The target was the bacterial cell division protein ZapA.

Target sequence: MKQSHLVTVLGREISVRSSAPVERVREIEGFVNARLREIGSALKSGDAQLVLALALLNTAEELLELRAAGERGASLDDRLQGMIARLEKV

Starting binder, a nanobody numbered sequentially from its first residue: QVQLQESGGGLVQPGGSLRLSCAASGFLIILAIMRWYRQAPGEEREFVAFIGSVIDITNYADSVKGRFTISRDNGKNTLYLQMNSLKPEDTAVYFCVAKQLFSPDSWGQGTQVTVSS

Predicted starting complex, target first:
């Protein structure tokens, strides 16, 4: 059953309808705000739009790096299976 | 100017522990993907551990999973590698590597880790 949750990000309130447990919503809200405050403190900046933009860009790069790493792992596994097959012919 | 300075390497007996540090300057490590690589004599550089920037998801080479822990202190702008249950095959020069958004990798000078009885 979907419920309305009031979520605050950098002092801005957002109403979200979701079937997620309240605990999960609070966990995500807490995590996001803690990271954004940490970035804002490190930049010594009160510009929320800048902080959000940098957080989003760096999160996207991190995700793309993880996807690339997963693809490399799969490729390596394929090469190892090919080597095992060749060794079995001996 | 981007600089990475590794420290904490040394000689340790098998089964021992070391904690490596990488002090970063010229950029903020919370806004960089950070990695540890290592290189044994006569071998190519080998990935060891990864910690993401904002989300800080971690990933490890299979050879070190369960024994090594990557972490960082954003307030001190310092990356760490806790190495437990060390084995002779962990002997290498360990490098701190930073990837800033839209930039090429930056490499430290490395710190020697030697695991020998």

Every structure, contact and outcome below was computed from predicted complexes and judged at the binding interface; none was measured in a laboratory.

The first candidate carried G to H at position 52, in CDR2, with the starting design as the template. It was expected to be a much weaker binder, and the template was kept. G52 made only marginal contact with target E62. With histidine there, the model gave no reliable placement of the binder, possibly because the much larger side chain was hard to accommodate.

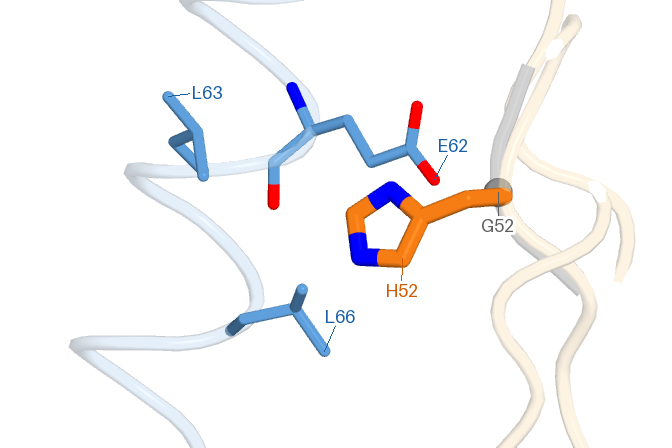
G52H laid onto the earlier design's pose, with the old side chain in gray, the new one in orange and target residues E62, L63 and L66 in blue. Here and below, any dashes link polar atoms that lie close in one sampled model; the text counts only contacts that most of the models share.

The next change was I to T at position 33, in CDR1. This candidate was expected to be a weaker binder and was not carried forward. I33 had lain against target E61, E62 and E65, but the threonine variant had no dependable pose. Threonine is smaller and more polar, so it probably offered less greasy surface to the carbon portions of those glutamates.

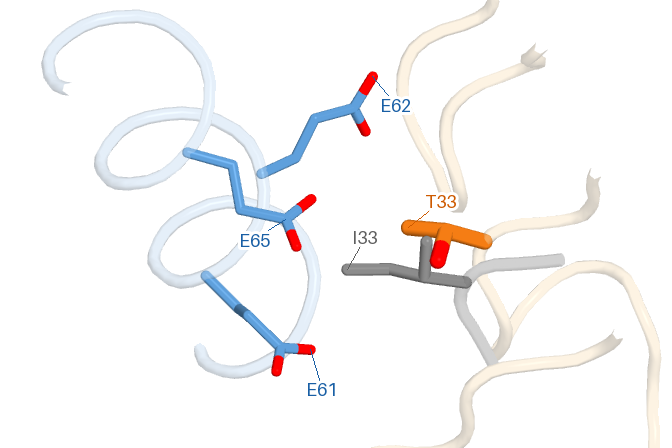
Close-up of I33T with target residues E61, E62 and E65.

At position 100, in CDR3, Q was changed to R. The candidate was predicted to bind about as well as the template, which stayed in place. Both side chains only grazed target E61, although V54 of the binder gained a contact with target N58. Arginine's positive charge could in principle suit a glutamate, but the model showed no firm pairing.

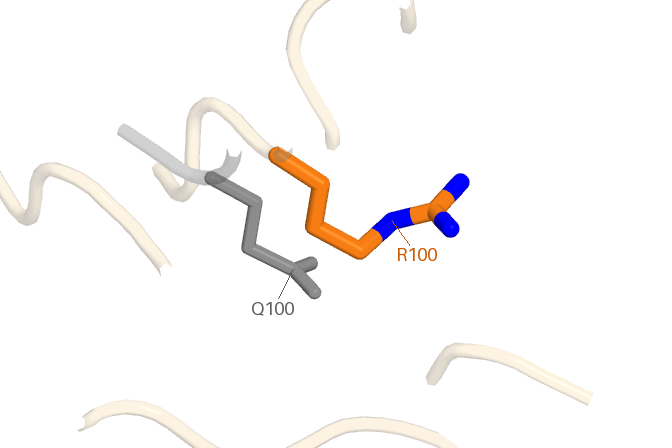
Close-up of Q100R, where no target residue is near enough to be drawn.

L to I at position 31, in CDR1, gave a candidate expected to be a much weaker binder, so the template did not change. L31 had rested on target I39 and N58; the isoleucine variant lost any trustworthy pose. The two residues match in size and greasiness, which leaves side-chain shape as a possible cause, though the contacts do not settle it.

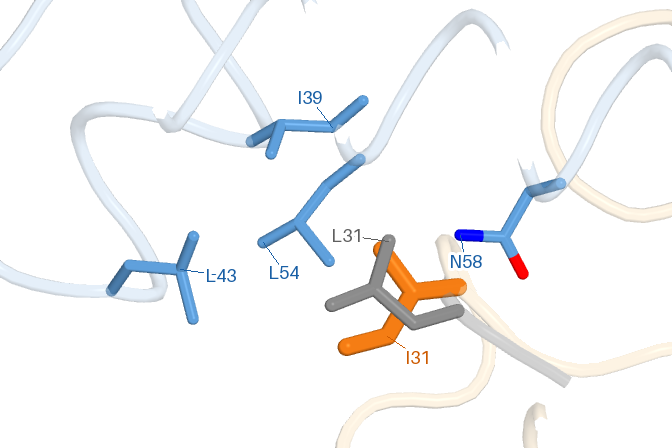
Close-up of L31I with target residues I39, L43, L54 and N58.

The following candidate had L to P at position 28, in CDR1. It was expected to be a stronger binder and became the new template. L28 had touched target A42 and L43, whereas P28 kept only A42. Nearby, I30 of the binder gained target R35, while V54 lost target A55. This mixed exchange does not explain the gain; a stiffer loop, as proline can provide, is one possibility.

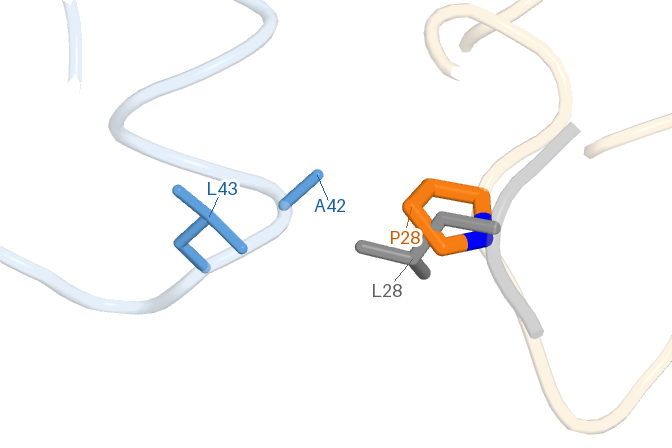
Close-up of L28P with target residues A42 and L43.

Position 100 was then changed from Q to H. The candidate was predicted to be a weaker binder than the template, which was retained. Histidine, like glutamine, made only slight contact with target E61. Elsewhere, V54 gained target N58 and I55 lost target F31. The lost greasy contact may have contributed, but the side chain at position 100 offers no clear reason.

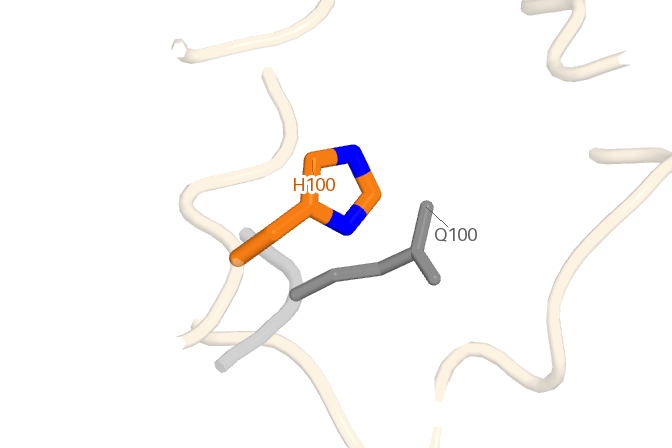
Close-up of Q100H, where no target residue is near enough to be drawn.

Three changes came together next: L to E at position 31, F to Y at position 50 and V to I at position 54. The candidate was expected to be a much weaker binder and was set aside. In the template, L31 met target I39 and N58, F50 lay on target L66, and V54 touched target R35 while its backbone hydrogen-bonded to target R35 and E62. No reliable pose remained. A charged glutamate in place of L31 is a plausible problem beside I39, but the three effects cannot be separated.

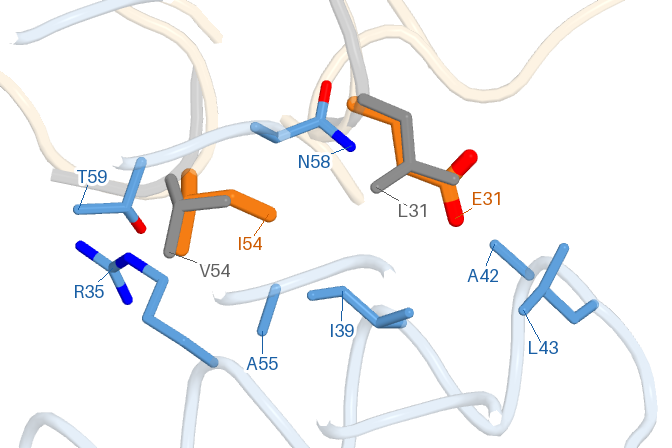
L31E and V54I laid onto the earlier design's pose, with target residues R35, I39, A42, L43, A55, N58 and T59.

Another triple candidate combined L to Y at position 31, S to G at position 53 and I to P at position 55. It, too, was predicted to bind much more weakly, leaving the template unchanged. S53 had hydrogen-bonded to target N58 and E62, and I55 had covered target F31, T59 and E62 while its backbone hydrogen-bonded to E62. None of this could be placed confidently in the variant. Glycine has no side chain to replace serine's hydrogen bonds, which may account for part of the loss.

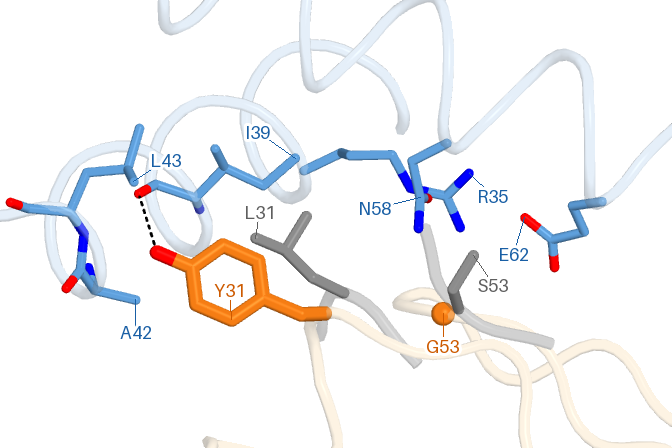
Close-up of L31Y and S53G with target residues R35, I39, A42, L43, N58 and E62.

The next candidate joined three CDR1 changes: P to T at position 28, L to F at position 31 and I to V at position 33. It was expected to be a much weaker binder, and the template stood. The originals had contacted target A42 (P28), I39 and N58 (L31), and E61, E62 and E65 (I33), but the variant had no settled pose. Valine's smaller side chain may have covered the glutamates less well; the share of each change is unknown.

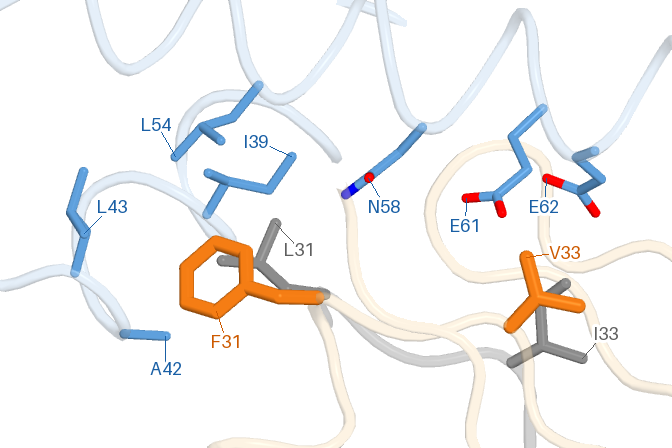
Close-up of L31F and I33V with target residues I39, A42, L43, L54, N58, E61 and E62.

In CDR2, S to R at position 53, D to L at position 56 and I to V at position 57 were tried together. This candidate was also predicted to be a much weaker binder and was dropped. S53 had hydrogen-bonded to target N58 and E62, D56 had formed a salt bridge with target R35, and I57 had rested on target L66. The modelled pose was no longer dependable. Replacing small S53 with bulky arginine could have disturbed this close contact, but the combination hides which change mattered.

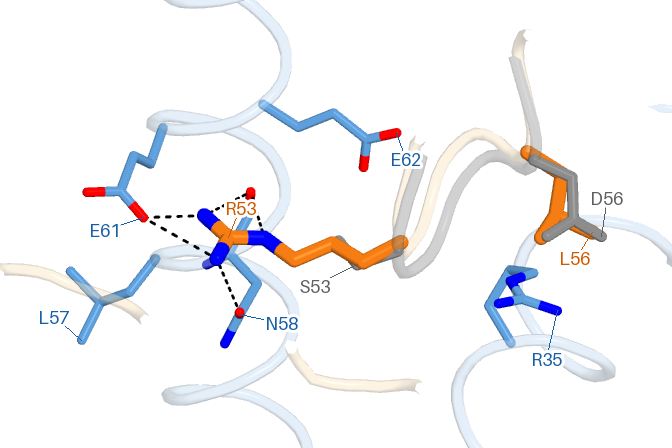
Close-up of S53R and D56L with target residues R35, L57, N58, E61 and E62.

D to G at position 56 was then tested alone. The candidate was expected to be a stronger binder and became the new template. This came despite the loss of the salt bridge between D56 and target R35; the backbone hydrogen bond to target E62 remained. V54 gained target I39 and N58, while I30 lost its contact with target R35 and S53 lost one hydrogen bond to target E62. The better greasy contact of V54 may have helped, but the contacts do not fully explain the improvement.

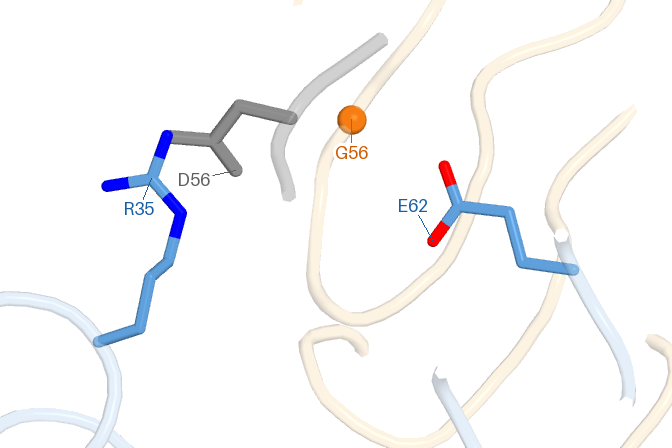
Close-up of D56G with target residues R35 and E62.

Position 33 was changed from I to L. The candidate was predicted to be about equal to the template, which was not replaced. L33 touched target E61, E62 and E65, whereas I33 in this template reached only E61 and E65. V54, however, lost target I39. The two greasy side chains are the same size, which fits the small net effect.

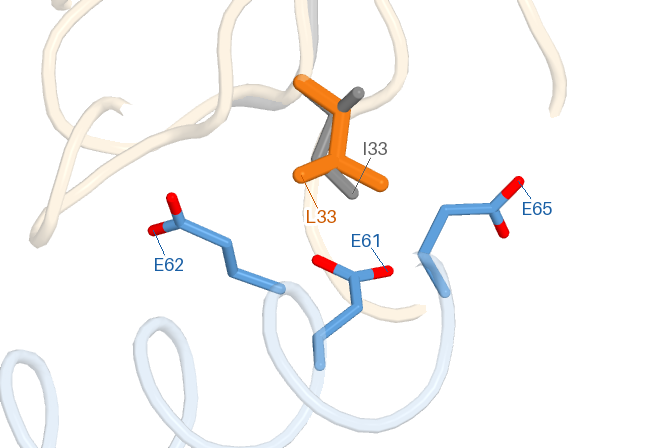
Close-up of I33L with target residues E61, E62 and E65.

Three CDR2 changes followed in one candidate: V to I at position 54, I to F at position 55 and I to V at position 57. It was expected to be a weaker binder and was not adopted. Positions 55 and 57 kept all their listed contacts. I54 kept its backbone hydrogen bonds but exchanged target I39 for T59, and I30 lost target E38. Those shifts may have cost some greasy contact, though no single change can be blamed.

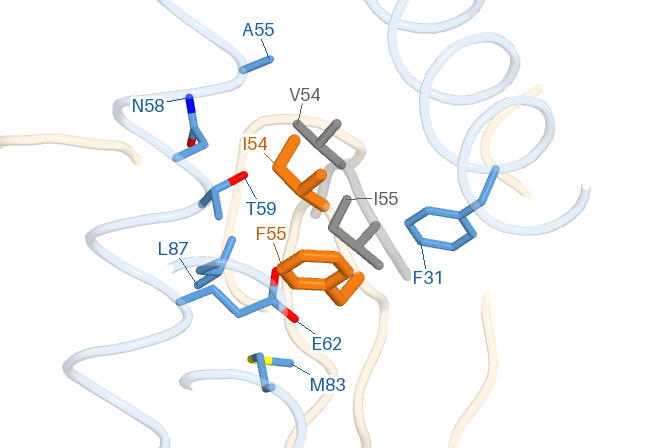
Close-up of V54I and I55F with target residues F31, A55, N58, T59, E62, M83 and L87.

The next candidate combined I to L at position 33, I to L at position 57 and F to W at position 102. It was predicted to be a stronger binder and became the template. L33 again reached target E61, E62 and E65, and L57 preserved the contacts of I57 with target E62 and L66. F102 had only brushed target E61, whereas W102 lay against target L57. N74 also regained a hydrogen bond to target E38. Tryptophan's larger aromatic surface may have helped, but the gain belongs to the set.

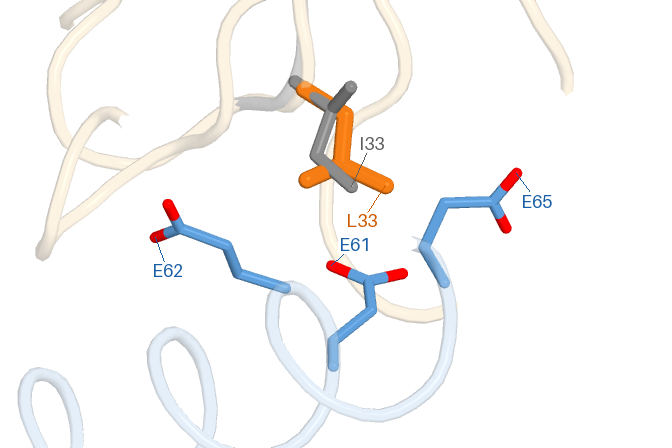
Close-up of I33L with target residues E61, E62 and E65.

Position 33 was next changed from L to D. The candidate was expected to be a weaker binder, so the template was kept. Instead of a greasy side chain against target E61, E62 and E65, the model placed a negative charge near negatively charged E61. Repulsion is the likely reason. I30 also lost target E38, and V54 lost target I39 and A55.

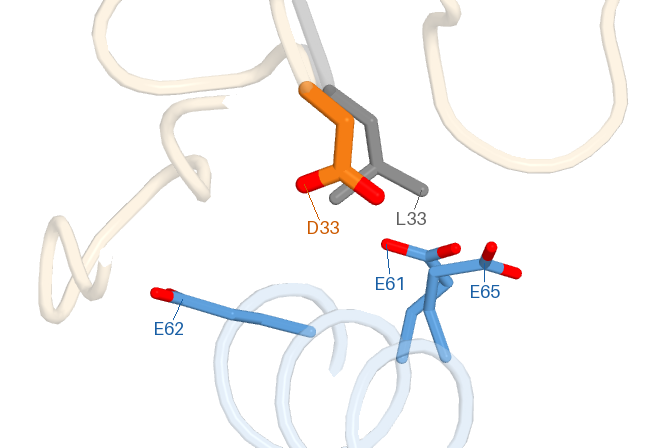
Close-up of L33D with target residues E61, E62 and E65.

L to P at position 57 gave a candidate predicted to be a much weaker binder, and the template was retained. P57 still touched target L66, but the backbone hydrogen bond to target E62 was gone. Proline's backbone has less capacity for hydrogen bonding, which probably explains that loss.

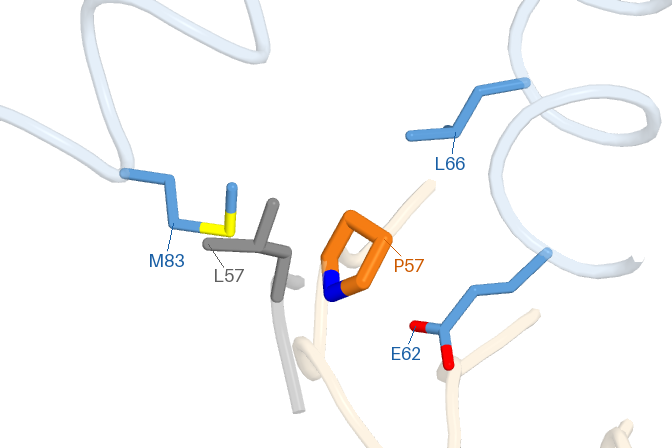
Close-up of L57P with target residues E62, L66 and M83.

The best design therefore carried L28P, I33L, D56G, I57L and F102W. It was expected to be a much stronger binder than the starting design, with moderate confidence in its modelled interface.

Best design: QVQLQESGGGLVQPGGSLRLSCAASGFPIILALMRWYRQAPGEEREFVAFIGSVIGLTNYADSVKGRFTISRDNGKNTLYLQMNSLKPEDTAVYFCVAKQLWSPDSWGQGTQVTVSS

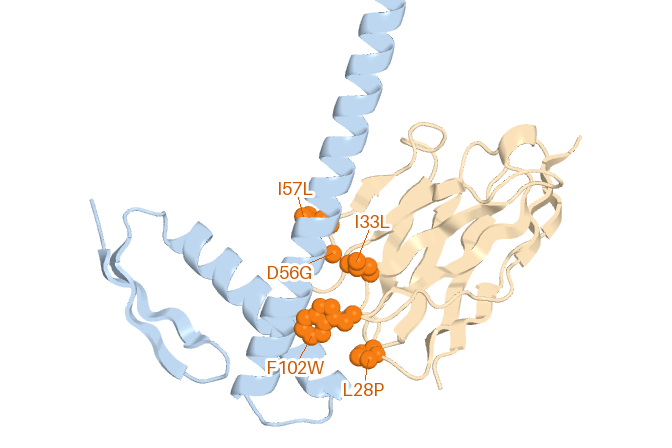
The whole complex, with the target in pale blue, the binder in pale orange and the side chains that differ from the starting design as orange spheres.

For this face of ZapA, the predictions favor a greasy CDR1 and CDR2 surface framed by a few polar contacts. Position 31 carries much of the interface: leucine meets target I39 and N58, and even isoleucine was predicted to be much worse. Position 33 wants a large greasy side chain, leucine or isoleucine, over target E61, E62 and E65; threonine and aspartate were each unfavorable there. Proline is favored at position 28, although the contacts do not show why.

In CDR2, the predictions favor keeping G52 and the backbone hydrogen bonds to target E62. Glycine at position 56 was better than aspartate even without the salt bridge, and proline at position 57 should be avoided. Leucine at 57 and tryptophan at 102 are promising but were tested only together with I33L. Keeping F50, S53, V54 and I55 is the cautious choice, since their replacements appeared only in unsuccessful combinations. Glutamine at position 100 can stay: arginine brought no clear gain, and histidine was worse.

Charge matters as well. The binder's R35 and K99 form modelled salt bridges with target E65 and E61, and neither was varied, so both are sensible to keep. Added negative charge near the target's glutamates is best avoided. The binder's R72 lies close to the target's R35, a like-charge pairing that remains untested.